The target is choline-phosphate cytidylyltransferase from Mesorhabditis, possibly a single domain of it.

Target sequence: MKNGEFVPLTLTEIKRGIKPVGRPIRILCEGVFDLFHIGHVEVLRQAKCALPDIVLVSGVNTDEEVLEVKGHLPVMTFKERLMALKTCRYVDEVIEDLPYFYTVDWLNKHQIDLVAHDDLPYVPNVLGENSPMFHFYDQFKVSKRQA

Starting minibinder sequence: GGKIVLLPADPYPIQKFKFLQQLKGLLILVKERKEKRSKEIFSTEQLVKIYKFIKDIKEDTDDEEIKDISQEILDETKDILLMDLN

A model of the two together, with the target as the first chain:
Amino acid sequence: MKNGEFVPLTLTEIKRGIKPVGRPIRILCEGVFDLFHIGHVEVLRQAKCALPDIVLVSGVNTDEEVLEVKGHLPVMTFKERLMALKTCRYVDEVIEDLPYFYTVDWLNKHQIDLVAHDDLPYVPNVLGENSPMFHFYDQFKVSKRQA
Amino acid sequence: GGKIVLLPADPYPIQKFKFLQQLKGLLILVKERKEKRSKEIFSTEQLVKIYKFIKDIKEDTDDEEIKDISQEILDETKDILLMDLN
């Protein structure tokens, strides 16, 4: 009987060569993908090629959430960024409901086993020395006490 | 460029990795400003607090990718702190 509840494989199981029964491993690689360029394609290529026979799921953040979180709009609209992603040969599936801060329930909805992310340092978009990034340190001191 | 890392399908380690990646990028800017003798982003005291906080993250996590990026941040922060002594 199909119980309808998705249980992702753990990273440990996948590294040991364990595979899901009756389906491919699904890897999510998402981003803003503004001004879609060869660096974005290379990240998606590496994600697609990270393990054999996977389904690469991708998507882009909405304009509204990027503005809320980063303080500025992307140069390209949501529709433009989504269309650029849909033309990328390495992407098997494009989702359109990507939240900026996704939950376990959302990951399970799309049956995601792993998330792929680049390891390059993100250089903050500094609007001067009052960038929101300079305040994350204080926020993490408080969060450390709660975690 | 860089390489991709694989993370579990769990928002907590994913968001922690993204924060550490942003901090790593910010430390590049911190180092650049010290080399140019420009206005500093973090005081020495703040850099020491960052070091201790990231050490706790590294010790508390079971995720090897978070351990690895935490160690890179620890090394870079230490290098920046040594620039203050010279």

All structures here are computer models, and every effect on binding is predicted by scoring them rather than measured.

## Mutant 1: A9Q

The starting design is the first parent, the running best against which a mutant is compared. A9Q lengthens a binder loop residue that rests against target Ile112 and Asp113. Computed binding goes down sharply, and no reliable pose emerges. The site probably has room for a methyl group but not for glutamine's long, polar side chain.

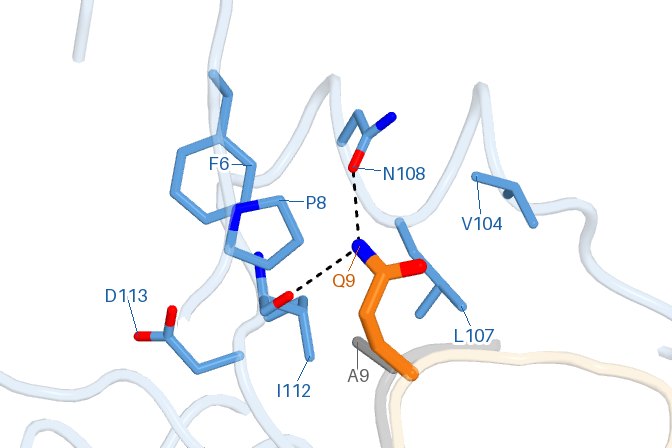
A9Q near target Leu107, Ile112 and Asp113, with the old side chain gray, the new one orange and target residues blue. These views use one predicted model apiece and draw its polar contacts as dashes; the text follows the consensus of the predictions, so the two can differ.

## Mutant 2: N86Q

N86Q alters the binder's last residue, which has no lasting contact with the target. The modelled interaction is essentially unchanged, and the parent is kept. Gln86 also stays clear of the target, so its extra methylene presumably matters little.

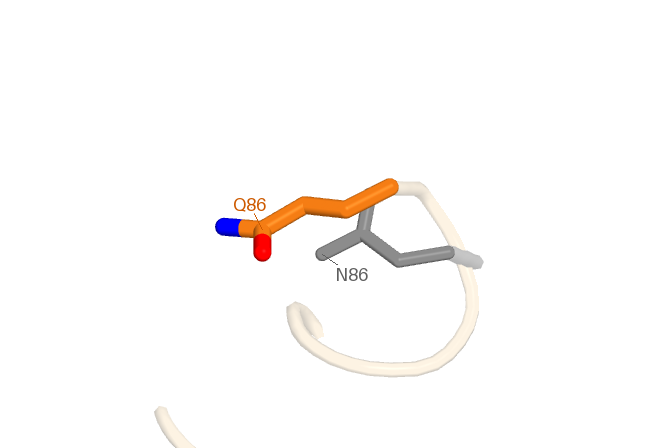
N86Q, with no target residue near enough to draw.

## Mutant 3: A9D, L23V

Binder Ala9 lies against target Ile112 and Asp113, while Leu23, in the binder's first helix, only grazes target Met133. The mutant is far inferior by the score and cannot be placed with confidence. Asp9 would add both bulk and a negative charge beside target Asp113, a plausible cause, although L23V may contribute.

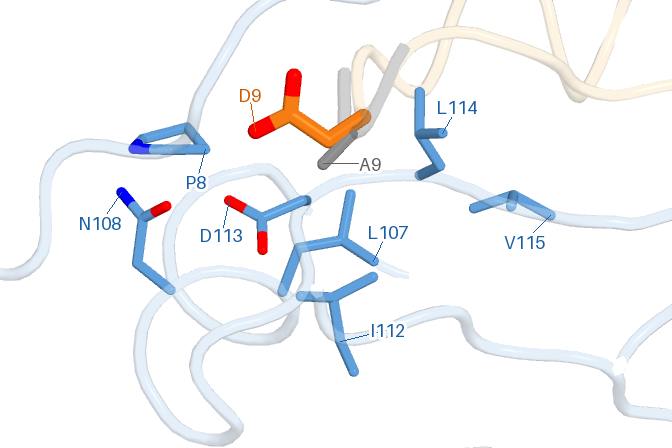
A9D beside target Ile112, Asp113 and Leu114.

## Mutant 4: V5A, A9V, K18R, F53H

In the parent, binder Val5 pairs its backbone with target His117 and packs against it, and Ala9 touches Ile112 and Asp113. Lys18 forms a salt bridge with target Glu30 and also meets His117, while Phe53 contacts target Phe140 and Lys144. The modelled interaction gets much weaker, with no dependable pose. Crowding by Val9 would fit the earlier results, but the other mutations also alter contacting residues, so none can be singled out.

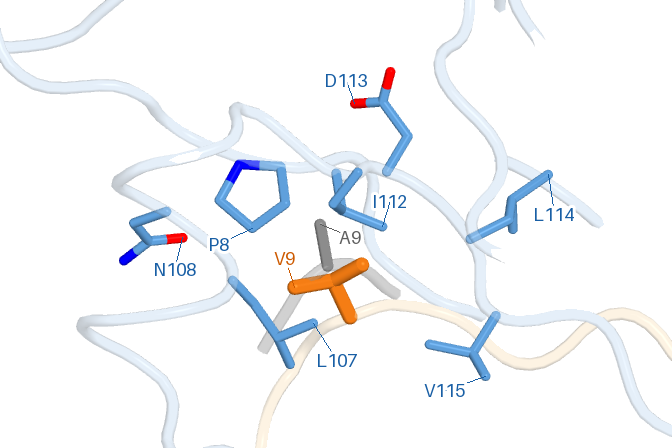
A9V among target Leu107, Ile112, Asp113 and Val115.

## Mutant 5: E40H, K49Q

Neither Glu40, in a binder loop, nor Lys49, in its second helix, touches the target consistently. Computed binding goes down. His40 and Gln49 form no stable contacts either, so the interface does not explain the loss.

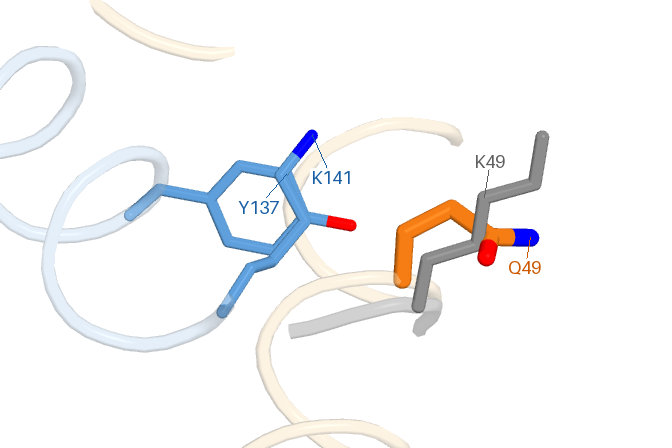
K49Q near target Tyr137 and Lys141.

## Mutant 6: I4V, Q22E

Ile4, on the binder's strand, packs against target Val43 and Gln46 and hydrogen-bonds to Gln46 through its backbone. Gln22, in the first helix, touches target Tyr122 and Met133. The mutant is superior by the score and becomes the parent. Val4 retains the old contacts and adds target Ala116, while Glu22 keeps only Tyr122. The smaller, still β-branched valine may seat the strand more snugly, but its effect is not separated from that of Q22E.

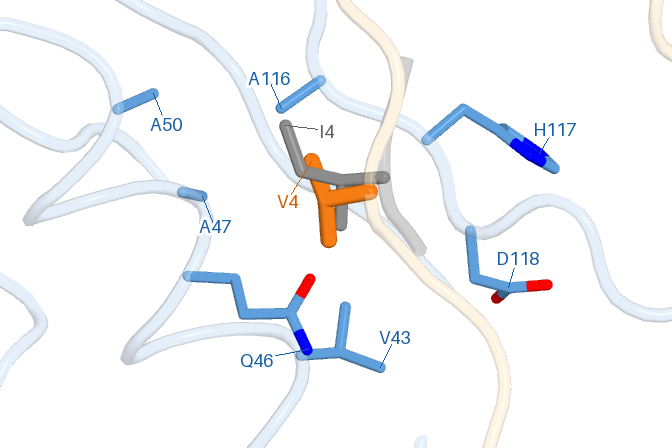
I4V among target Val43, Gln46 and Ala116.

## Mutant 7: K24W

Lys24, in the binder's first helix, leans on target Pro121. With tryptophan there, the modelled interaction gets stronger, and K24W is carried forward. Trp24 covers both Leu120 and Pro121. Its broad indole ring probably suits this nonpolar stretch of target loop better than a flexible, charged lysine does.

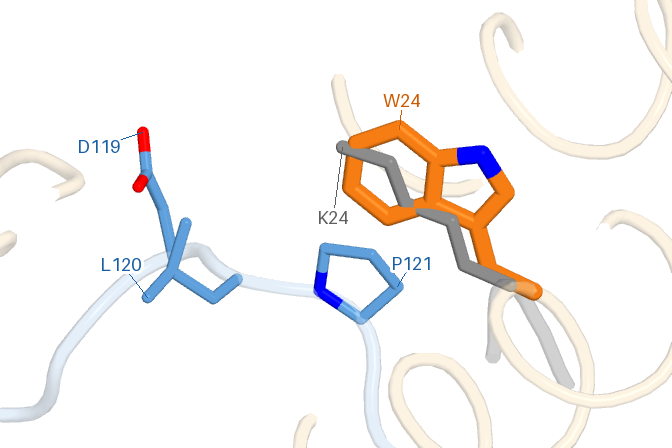
K24W beside target Leu120 and Pro121.

## Mutant 8: K16Y

Lys16, in the same helix, only brushes target Phe140. Computed binding goes down on its replacement by tyrosine. Tyr16 comes no nearer to real packing, and binder Tyr12, Gln15 and Leu26 lose their contacts with target Lys144, Val142 and Leu127, respectively. The ring may disturb the seating of the helix while adding little itself.

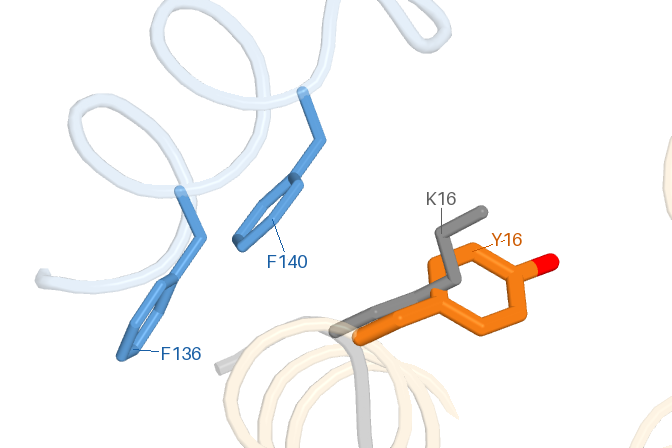
K16Y near target Phe136 and Phe140.

## Mutant 9: L20A

Leu20, also in the first helix, makes no persistent contact with the target. The alanine mutant is inferior by the score. Ala20 makes none either, but other contacts shift. Binder Leu6 trades target Leu51 for Leu11, and Phe17 and Gln21 lose packing on Asp119 and Tyr122, despite some gains elsewhere. Leu20 may therefore support the binder's shape from behind the interface.

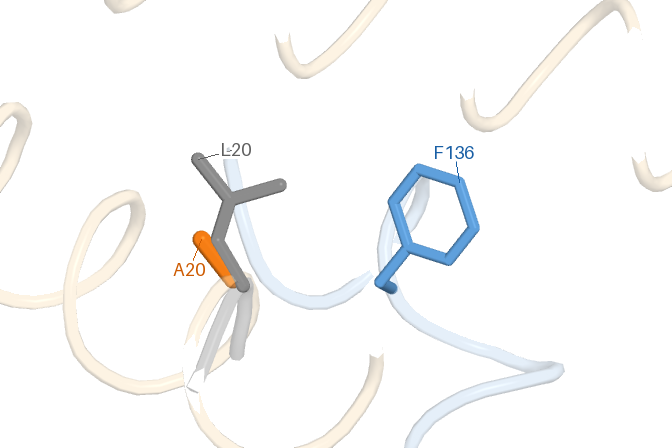
L20A near target Phe136.

## Mutant 10: Q15F, F17Y, K49Q, F53Y

In the binder's first helix, Gln15 touches target Phe101 and Val142, and Phe17 touches Asp119. In the second, Lys49 has no regular partner, and Phe53 packs against target Met133 and Tyr137. Computed binding goes up, and all four mutations enter the parent.

Phe15 now lies against target Tyr100, Phe101 and Tyr102, and Tyr17 against His117. Gln49 reaches Phe140, and Tyr53 meets Phe136 and Phe140. Better packing on these aromatic patches is a likely explanation, though no single mutation can be credited. K49Q also appeared in the lower-scoring mutant 5, where it made no steady contact, so its role may depend on the accompanying changes.

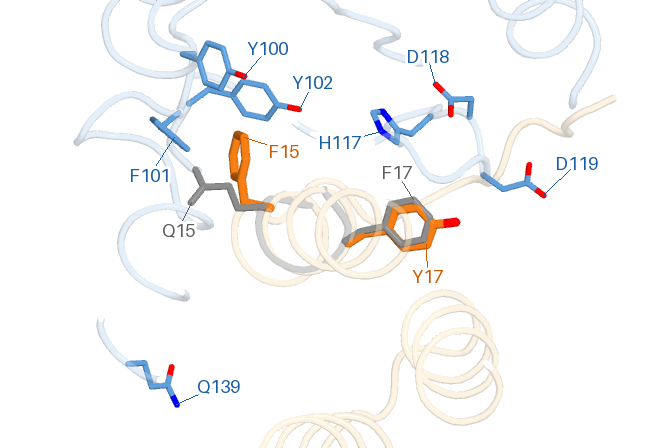
Q15F and F17Y with target Tyr100, Phe101, Tyr102 and His117.

## Mutant 11: L6Q, A9G, K39Q, Q49D

Binder Leu6 packs on target Ala50 and Ala116, Ala9 on Ile112 and Asp113, Lys39 on Gln146, and Gln49 on Phe140. The modelled interaction gets far weaker, and the pose shifts. Gln6 merely skims target Leu114 and Val115, Asp49 hardly reaches Tyr137 and Lys141, and Gly9 and Gln39 lose steady contact. Binder Lys18 gains contacts with target Tyr100 and Phe101, but Lys3 loses its hydrogen bonds to Asp119 and Val4 leaves Val43. Removing nonpolar packing at positions 6 and 9 plausibly loosens the strand, although the mutations are not tested apart.

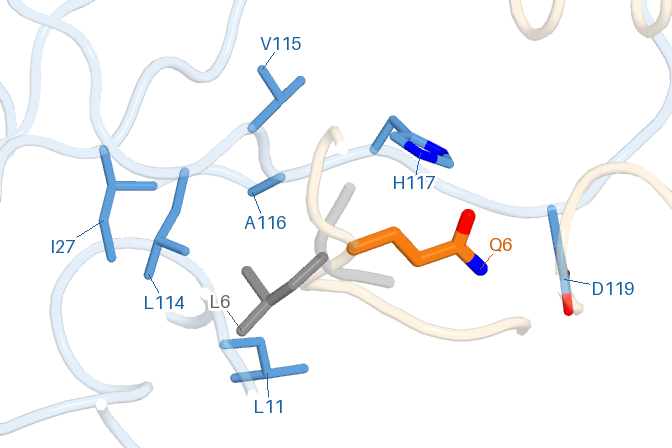
L6Q near target Leu114, Val115 and Ala116.

## Mutant 12: K3R, Y12N, F15N, R37G

Binder Lys3 hydrogen-bonds through its backbone to target Asp119, and Phe15 packs against Tyr100, Phe101 and Tyr102. Tyr12 and Arg37 have no lasting target contacts. By the score, the mutant is greatly inferior. Arg3 keeps the backbone bonds and even adds a salt bridge to Asp119, while Asn12 and Gly37 remain uninvolved. Asn15 packs only on Phe101 and hydrogen-bonds to the Tyr102 backbone. The new polar contacts may not repay the lost aromatic packing, and Gly37 could also make its loop more flexible.

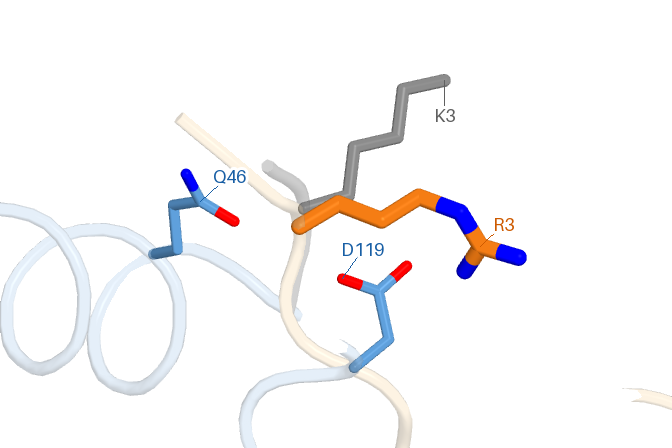
K3R with target Gln46 and Asp119.

## Mutant 13: E22D, L26N

Glu22 and Leu26, in the binder's first helix, contact target Tyr122 and Tyr137, respectively. Computed binding goes down. Asp22 touches target Met133 instead, and Asn26 moves to Pro124 and Leu127. Binder Phe19 loses Pro132 and Phe136, and Leu23 also loses Phe136. Short polar side chains seem a poor match for this largely nonpolar surface, and both are less favorable in a helix.

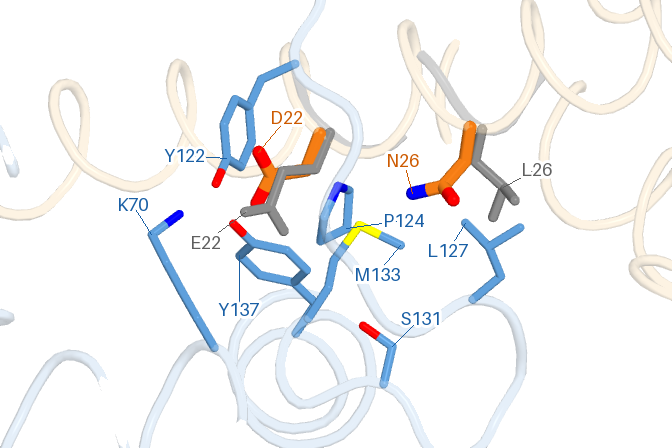
L26N and E22D among target Tyr122, Pro124, Leu127, Met133 and Tyr137.

## Mutant 14: L6R, F19N

Binder Leu6 sits against target Ala50 and Ala116, and Phe19 against Pro132, Met133 and Phe136. The modelled interaction gets drastically weaker, leaving no trustworthy pose. Each mutation puts a charged or polar group on a hydrophobic patch, where shedding water would be costly. Either could account for the result.

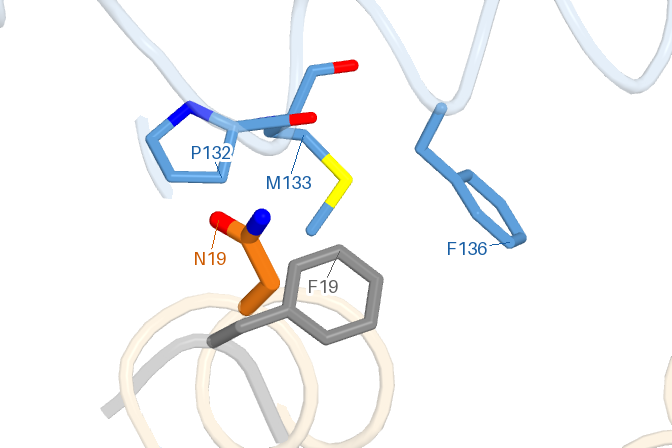
F19N, laid onto the parent's pose, beside target Pro132, Met133 and Phe136.

## Mutant 15: P11V, E22R, L23V, R33Q

All four positions lie in the binder's first helix. Pro11 packs against target Thr103, Val104 and Leu107, Glu22 against Tyr122, and Leu23 against Phe136, while Arg33 scarcely reaches Gln146. Computed binding goes down steeply, and the complex cannot be modelled with confidence. Losing the rigid proline at the start of the helix, reversing a charge and introducing helix-disfavoring valines are all possible causes.

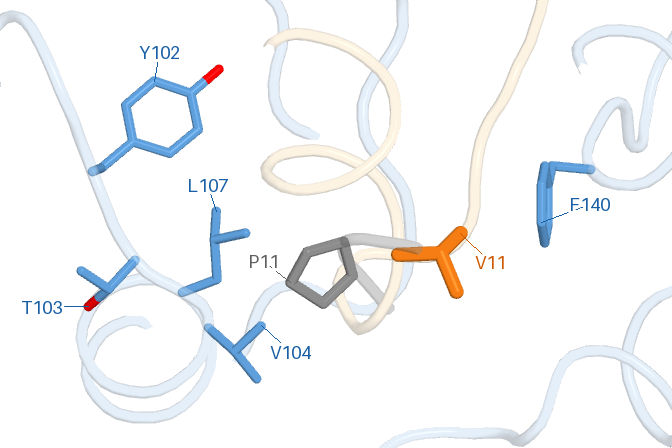
P11V near target Thr103, Val104 and Leu107.

## Mutant 16: Q21M, I28L

Gln21, in the binder's first helix, hydrogen-bonds to target His117 and Asp118 and to the backbones of Asp118 and Leu120, while its own backbone bonds to that of Tyr122. Binder Ile28 rests on target Pro121. The mutant is inferior by the score. Leu28 keeps Pro121, but Met21 replaces the hydrogen bonds with packing against His117, Asp119, Leu120 and Pro121. Methionine cannot match the amide as a donor and acceptor, which makes the lost network the likelier cause.

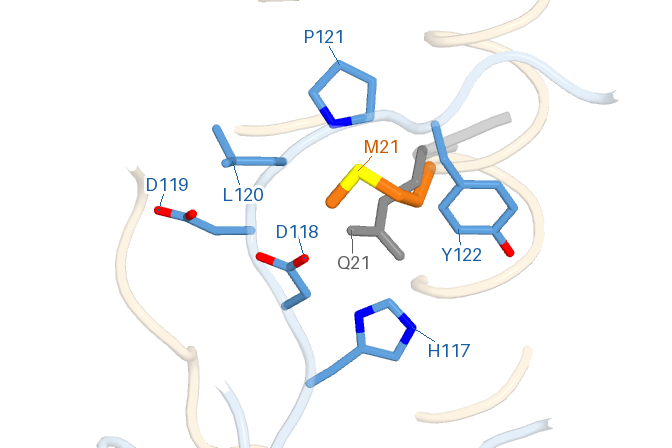
Q21M beside the target segment from His117 to Tyr122.

## The final design and what the target favors

Mutant 10 is the best design overall. It carries I4V, Q15F, F17Y, Q22E, K24W, K49Q and F53Y, has a confidently modelled interface, and is far superior to the start by the score.

Final sequence: GGKVVLLPADPYPIFKYKFLQELWGLLILVKERKEKRSKEIFSTEQLVQIYKYIKDIKEDTDDEEIKDISQEILDETKDILLMDLN

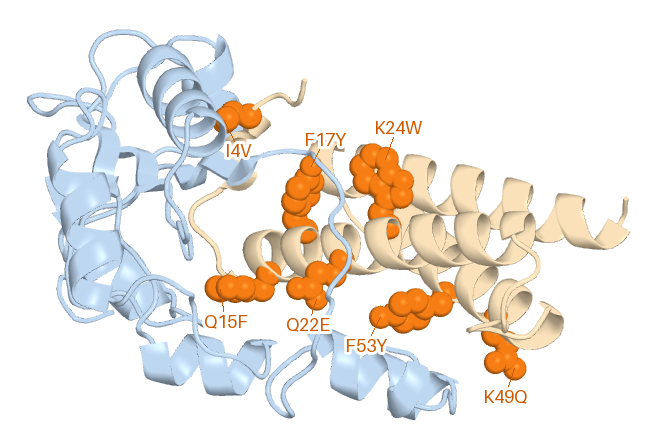
The final complex, with the target pale blue, the binder pale orange and the side chains that differ from the start as orange spheres.

The predictions favor a binder strand that pairs with target Val115 and His117 and bonds to Asp119 through the backbones of binder residues 7, 5 and 3. Its side chains are best kept nonpolar, with valine at 4 against target Val43 and Ala116, and leucine at 6 against Ala50 and Ala116. Alanine suits position 9, as every mutant that changes it scores far lower, though only glutamine is tested alone.

Along the first helix, the predictions favor rings on the target's nonpolar patches: Pro11 on Val104 and Leu107, Phe15 on Tyr100 to Tyr102, Phe19 on Pro132, Met133 and Phe136, and Trp24 on Leu120 and Pro121. Of these, only Trp24 is supported by a single mutation. Tyr17 covers target His117, and Tyr53, from the second helix, covers Phe136 and Phe140. Polar side chains belong where they have partners, as with binder Lys18 at target Glu30 and Gln21 at His117, Asp118 and Leu120.

The predictions argue against added bulk at binder position 9, tyrosine at 16 and trimming Leu20, even though it lacks a steady target contact. Less directly, since these mutations come in combinations, they disfavor polar replacements at 6, 15, 19 and 26 and a nonpolar one at 21.